Client: What is the target, and where does the binder sit?

Consultant: It is the archaeal large ribosomal subunit protein uL30. A 73-residue minibinder covers a mostly helical site, with an exposed methionine flanked by charged side chains.

Client: Here is the target: MEKKCLLAIRIRGGVNASHRQEDTLRMLRVDRNNTATLLDDRPEYRGMLQHAKDYITWGEPTLETISLLLEKRGKKVGNHPIEVESLNDLGYDSYDSLAKAILEGEVEFNKLEGVKPFFRLHPPRKGFKRTVKRPYRDRGELGYRGEAINELAKRMA

And the starting binder: QIFSEKEYKENQEMIKRMLKEAKDEGDLEELFYGYLNLQVLDPEKFKAPPGLSEEEFFEYGVKKALEFYEENQ

How do they meet?

Consultant: Every structure and binding effect here is computed, not measured. The binder's opening loop touches target Arg29, Asn110 and Lys111. Its first helix forms salt bridges with target Arg20 and Arg29, and its second lies along the target from Glu44 to His51. Both helices reach target Met27.

Client: Call the best design so far the reference. In the first round, does swapping binder Ile2 to Leu enhance predicted affinity?

Consultant: No, it is comparable, so the reference stays. Either residue rests against target Asn110 and Lys111 and makes a backbone hydrogen bond to Arg29.

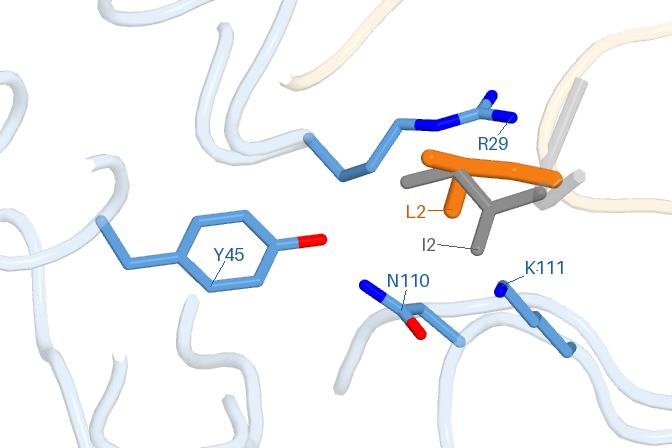
Binder Ile2 to Leu, with the old side chain gray, the new one orange, and target Arg29, Tyr45, Asn110 and Lys111 blue. Each close-up shows one of several predicted models, with close polar atoms joined by dashes; a bond that most other predictions lack is treated as absent in the text.

Client: Does binder Leu41 to Trp tighten or loosen the modelled complex?

Consultant: It loosens it. Leu41, on the second helix, only grazes target Met27. The variant cannot be placed reliably, so crowding by the larger ring is just a guess.

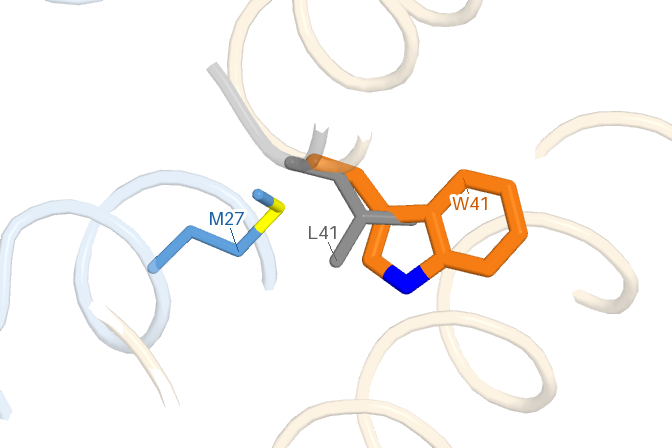
Binder Leu41 to Trp, beside target Met27.

Client: Is binder Pro43 to Ile predicted to improve on the reference?

Consultant: No, it is a step backward. This loop proline has no stable target contact and the variant's position is uncertain, so contacts don't explain it. Proline's rigidity may help shape the loop.

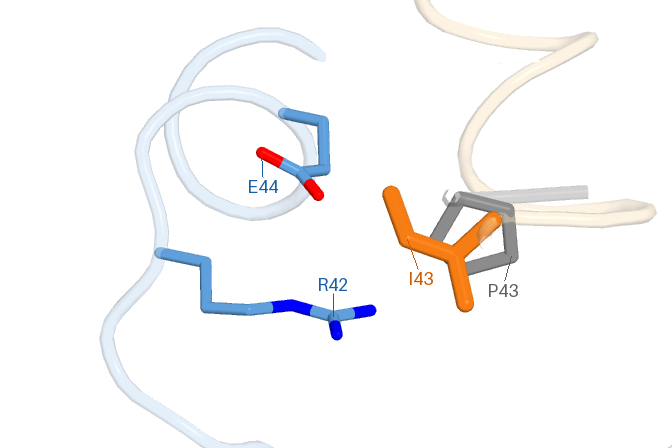
Binder Pro43 to Ile, with target Arg42 and Glu44.

Client: Would swapping Tyr33 to Ser and Val40 to Tyr give us a better binder?

Consultant: No, a predicted setback. On the second helix, Tyr33 leans on target His51, while Val40 nestles among target Met27, Glu44, Tyr45 and Met48. The variant has no dependable pose, and neither swap can be blamed alone.

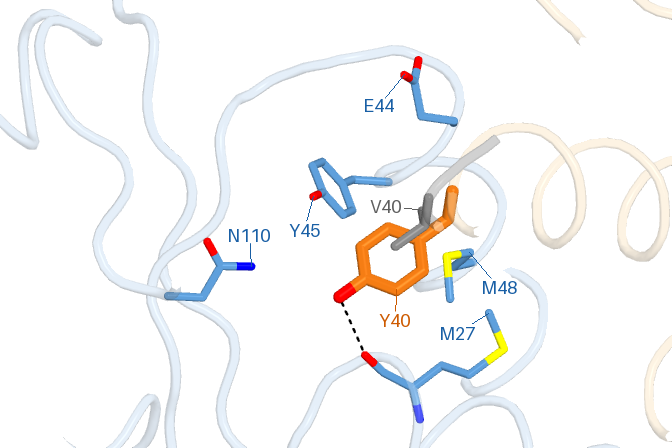
Binder Val40 to Tyr, with target Met27, Glu44, Tyr45, Met48 and Asn110.

Client: Does binder Leu36 to Tyr show enhanced computed affinity?

Consultant: Yes, enhanced, and it becomes the reference. The tyrosine keeps leucine's contacts with target Glu44 and Gly47 and extends to Pro43. Glycine leaves a helix surface open, which plausibly suits a flat ring. Elsewhere, binder Asn11 meets target Met27, binder Arg17 pairs with target Asp23, and binder Met14 trades target Met27 for Arg26.

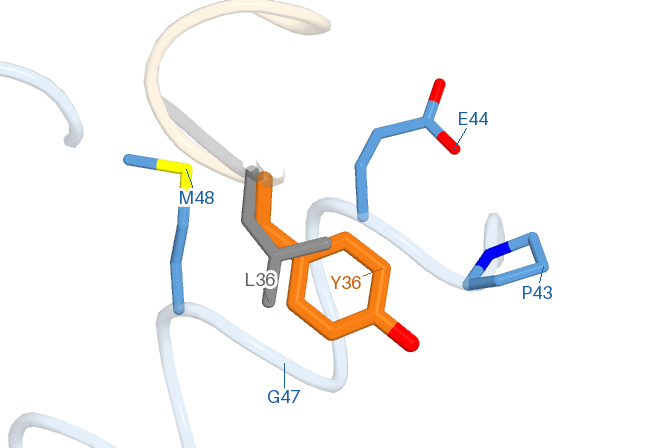
Binder Leu36 to Tyr, with target Pro43, Glu44, Gly47 and Met48.

Client: In the model, does binder Glu7 to Lys tighten or loosen the complex?

Consultant: It loosens it greatly. Glu7, on the first helix, forms a salt bridge with target Arg29. Lysine would bring like charges together, a likely cause, though the variant's arrangement is unresolved.

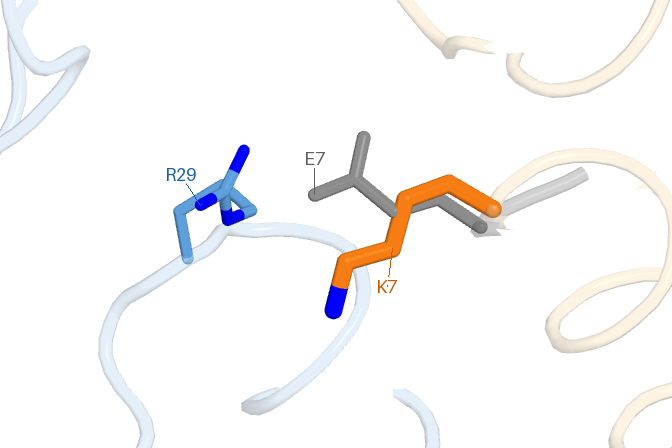
Binder Glu7 to Lys, beside target Arg29.

Client: Is binder Glu21 to Phe expected to be an improvement?

Consultant: No, a large step backward. Further along the first helix, Glu21 touches and hydrogen-bonds to target His19 and forms a salt bridge with Arg20. No trustworthy pose emerges, but phenylalanine can supply neither polar interaction.

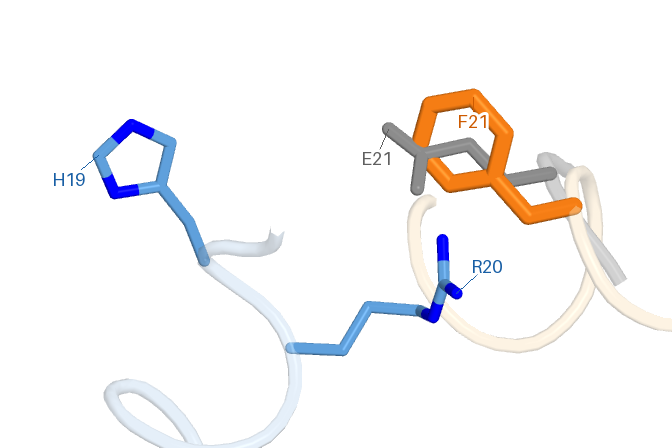
Binder Glu21 to Phe, with target His19 and Arg20.

Client: Would taking Tyr33 to Thr together with Gln39 to Asn improve our binder?

Consultant: No, the prediction is a major setback. Tyr33 covers target Gly47 and His51, and binder Gln39 lies against target Glu44. Shorter side chains may fall short of these partners, but the swaps are confounded and the new geometry is uncertain.

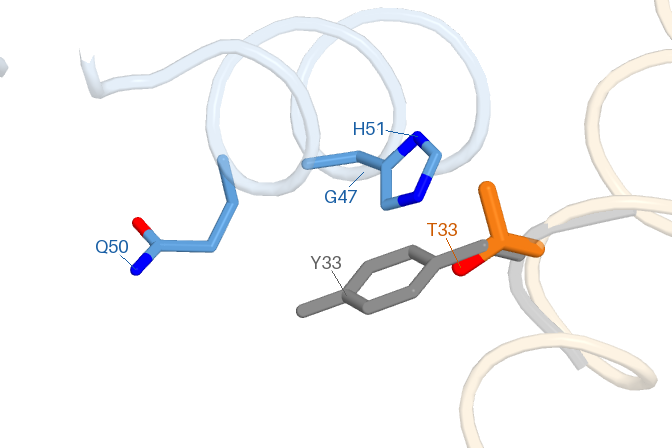
Binder Tyr33 to Thr, overlaid on the earlier design's pose, with target Gly47, Gln50 and His51.

Client: Does binder Phe3 to Ile enhance predicted affinity?

Consultant: No, it is sharply diminished. From the opening loop, Phe3 presses against target Met27 and Arg29. A compact, branched side chain probably cannot replace that broad ring, although the model gives no firm placement to check.

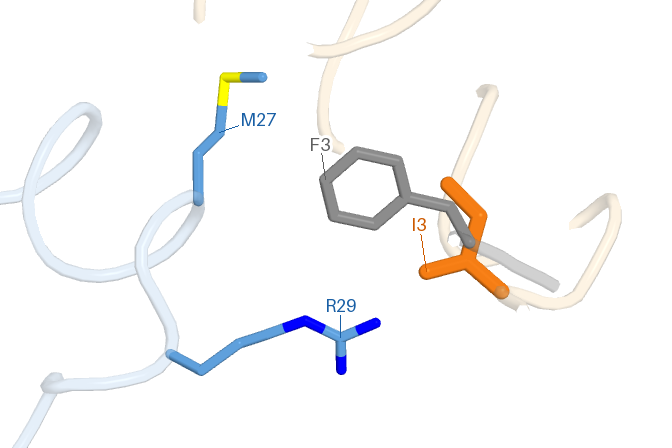
Binder Phe3 to Ile, overlaid on the earlier design's pose, with target Met27 and Arg29.

Client: Do binder Ile2 to Leu and Glu54 to Lys together tighten or loosen the modelled complex?

Consultant: They tighten it, and both enter the reference. The contacts don't show why: Leu2 keeps isoleucine's partners, and position 54, on the third helix, has no lasting target contact either way. Leu2 alone is neutral in the starting design, which hints at Lys54 or the combination.

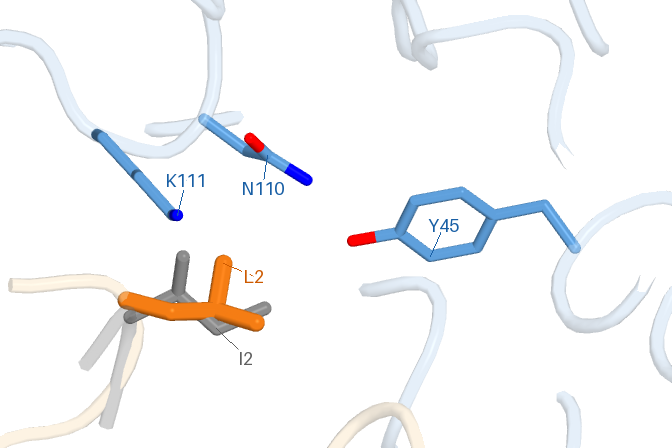
Binder Ile2 to Leu, with target Tyr45, Asn110 and Lys111.

Client: Is binder Gln39 to Tyr predicted to improve on that reference?

Consultant: No, it is a long step backward. Glutamine touches target Glu44; tyrosine adds Arg42 and Tyr45, but the binder shifts. Despite new hydrogen bonds to target Thr24 and Glu44, binder Glu7 loses its salt bridge to target Arg29, and binder Ile15 leaves target Met27. Accommodating the ring seems to cost more than it gains.

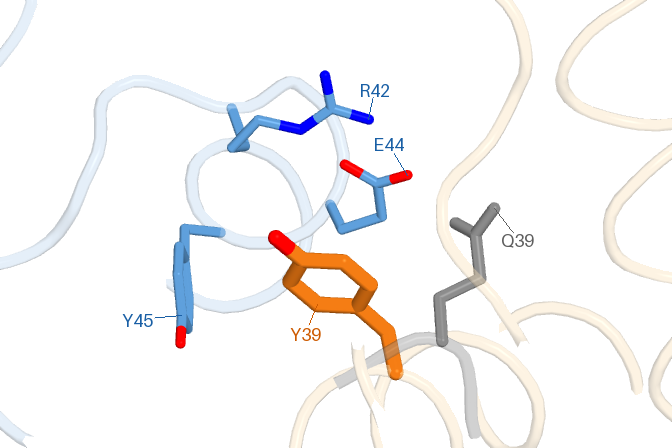
Binder Gln39 to Tyr, with target Arg42, Glu44 and Tyr45.

Client: Would swapping Met18 to Trp give us a better binder?

Consultant: Yes, a large predicted improvement, and it is carried forward. Met18, on the first helix, only brushes target Arg20 and His51. Tryptophan settles against both and against target Asp23, though binder Ile15 loses target Met27. The broad indole probably fills underused space, and aromatic faces pair well with arginine and histidine.

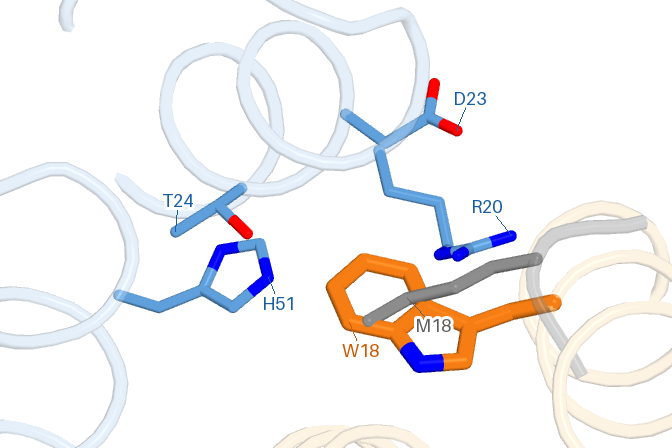
Binder Met18 to Trp, with target Arg20, Asp23, Thr24 and His51.

Client: Does binder Glu30 to Ser show enhanced affinity in the model?

Consultant: No, diminished. Glu30, on the second helix, lies against target Arg20, forms a salt bridge with it and hydrogen-bonds to target His51. Serine offers just a hydrogen bond to Arg20, suggesting that charge and reach matter here.

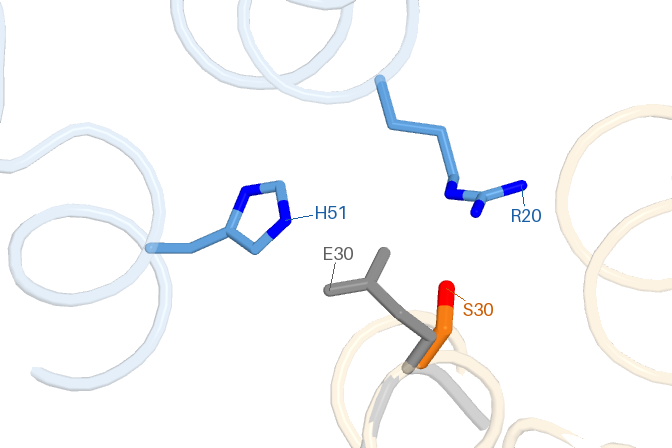
Binder Glu30 to Ser, with target Arg20 and His51.

Client: With binder Glu7 to Asp and Val40 to Tyr, is the computed complex tighter or looser?

Consultant: Much looser. Aspartate keeps the charge but loses the bridge to target Arg29, presumably being too short. Tyr40 hydrogen-bonds to the backbone of target Met27 and keeps valine's partners except Glu44. The binder's opening loop also loses its hydrogen bond to target Arg29 and contacts with Lys111 and Met27. Either swap could be responsible.

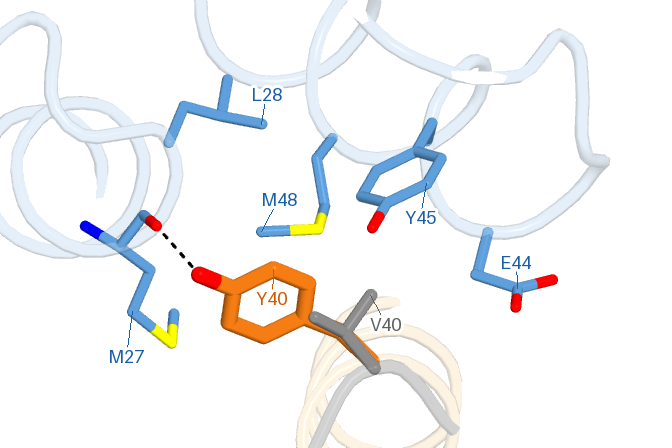
Binder Val40 to Tyr, with target Met27, Leu28, Glu44, Tyr45 and Met48.

Client: Is binder Tyr36 to Ser expected to beat the reference?

Consultant: No, it falls far behind. Serine touches target Glu44 and Met48 but gives up Pro43 and Gly47, and among other rearrangements binder Val40 leaves target Glu44. With tyrosine also ahead of leucine, this patch appears to reward broad coverage.

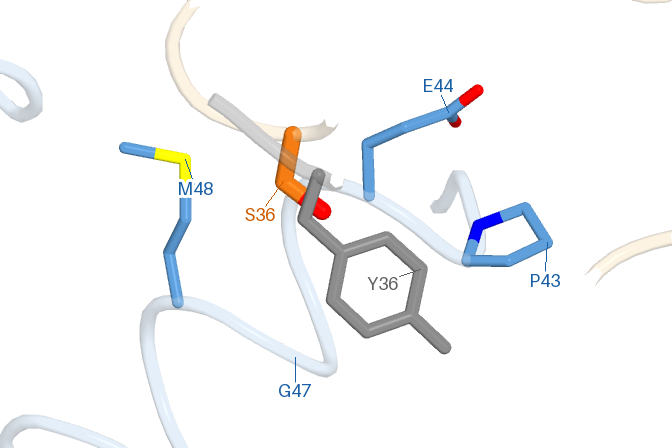
Binder Tyr36 to Ser, with target Pro43, Glu44, Gly47 and Met48.

Client: Would adopting Phe3 to Met improve our binder?

Consultant: No, it is a computed setback. Methionine fails to hold the ring's contacts with target Met27 and Arg29. Next door, binder Leu2 loses target Asn110 and its hydrogen bond to Arg29. As with isoleucine, being hydrophobic seems insufficient; the ring may steady the whole loop.

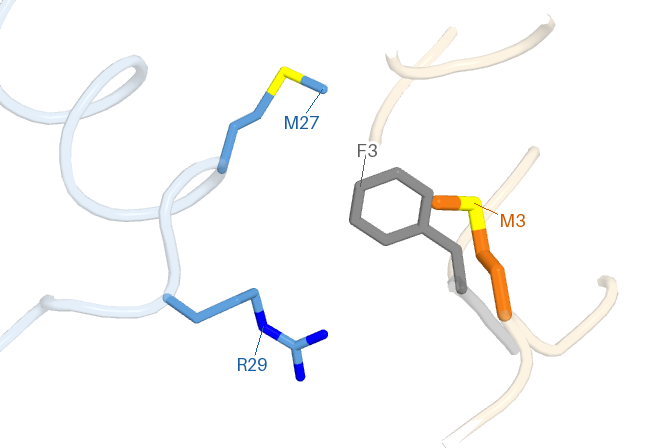
Binder Phe3 to Met, with target Met27 and Arg29.

Client: Does binder Gln39 to Arg enhance predicted affinity?

Consultant: No, it is comparable, and glutamine stays. Arginine keeps the contact with target Glu44 and adds a salt bridge to it. The cost of shedding water and ordering a long side chain may cancel that gain.

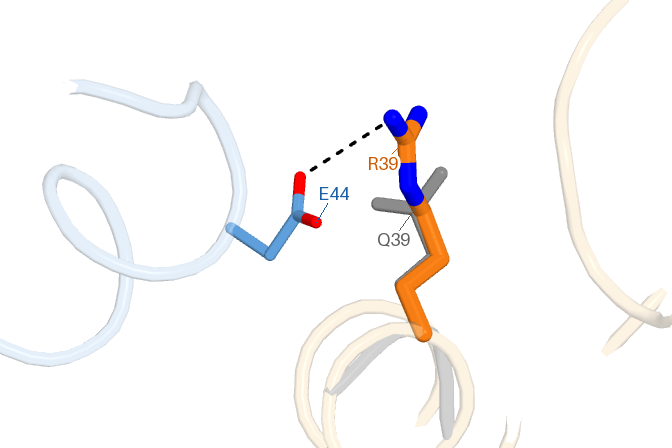
Binder Gln39 to Arg, beside target Glu44.

Client: This round pairs binder Trp18 to Phe with Glu21 to Asp. Does the modelled complex tighten or loosen?

Consultant: It loosens. Phe18 retains target Arg20 and His51 but misses Asp23. Asp21 loses target His19 and the salt bridge, scarcely reaching Arg20. Both side chains look too small for their partners, though their effects cannot be separated.

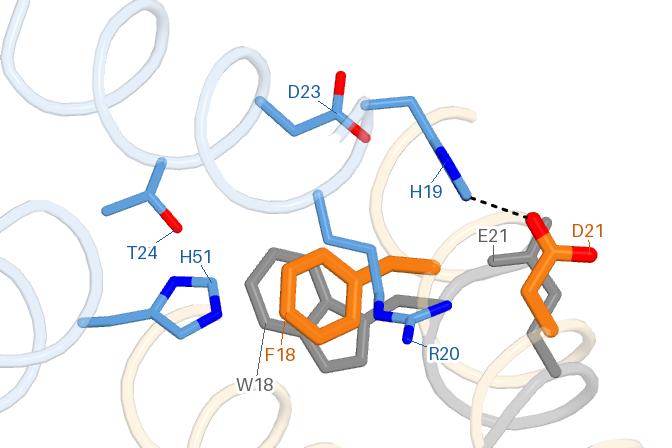
Binder Trp18 to Phe and Glu21 to Asp, with target His19, Arg20, Asp23, Thr24 and His51.

Client: Is binder Tyr33 to Phe predicted to be an improvement?

Consultant: No, roughly equal, so tyrosine remains. Both rings lie against target Gly47 and His51, which suggests the hydroxyl contributes little.

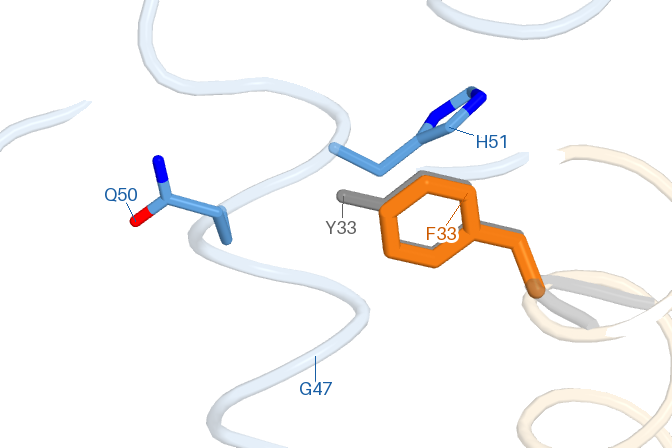
Binder Tyr33 to Phe, with target Gly47, Gln50 and His51.

Client: Which design comes out best overall?

Consultant: The one carrying Ile2 to Leu, Met18 to Trp, Leu36 to Tyr and Glu54 to Lys. It is predicted to bind far better than the start, and its interface is modelled with confidence.

Its sequence is: QLFSEKEYKENQEMIKRWLKEAKDEGDLEELFYGYYNLQVLDPEKFKAPPGLSKEEFFEYGVKKALEFYEENQ

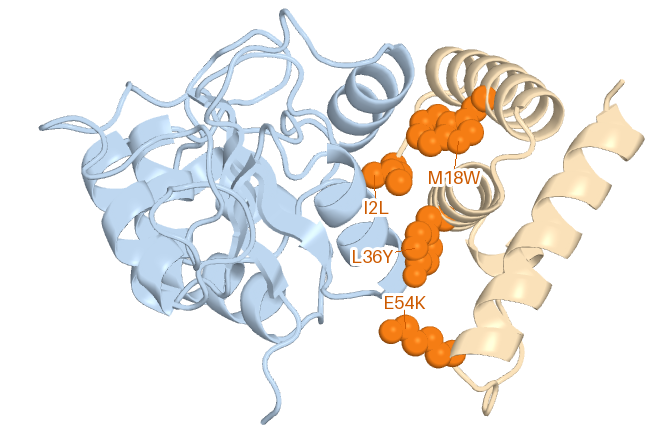
The whole final complex, with the target pale blue, the binder pale orange and side chains that differ from the start as orange spheres.

Client: So what does this target want from a binder?

Consultant: The predictions favor broad aromatic side chains at particular places. The clearest gains come from tryptophan at binder position 18, against target Arg20, Asp23 and His51, and tyrosine at 36, over target Pro43, Glu44 and Gly47. Binder position 3 prefers phenylalanine against target Met27 and Arg29, while 33 accepts tyrosine or phenylalanine.

They also favor glutamates facing the target's arginines: binder Glu7 for Arg29, and binder Glu21 and Glu30 for Arg20 and the nearby histidines. Valine is the safer choice at binder position 40, beside target Met27 and Met48, although tyrosine there appears only alongside other swaps. Glutamine or arginine serves at 39.

The predictions argue against removing or reversing those negative charges, replacing the interface rings with smaller or non-aromatic side chains, and, less certainly, shortening the glutamates to aspartate. Keep binder Pro43, and avoid bulky rings at 39 and 41. Added bulk seems to pay when it covers more of the target while leaving the salt bridges to its arginines in place.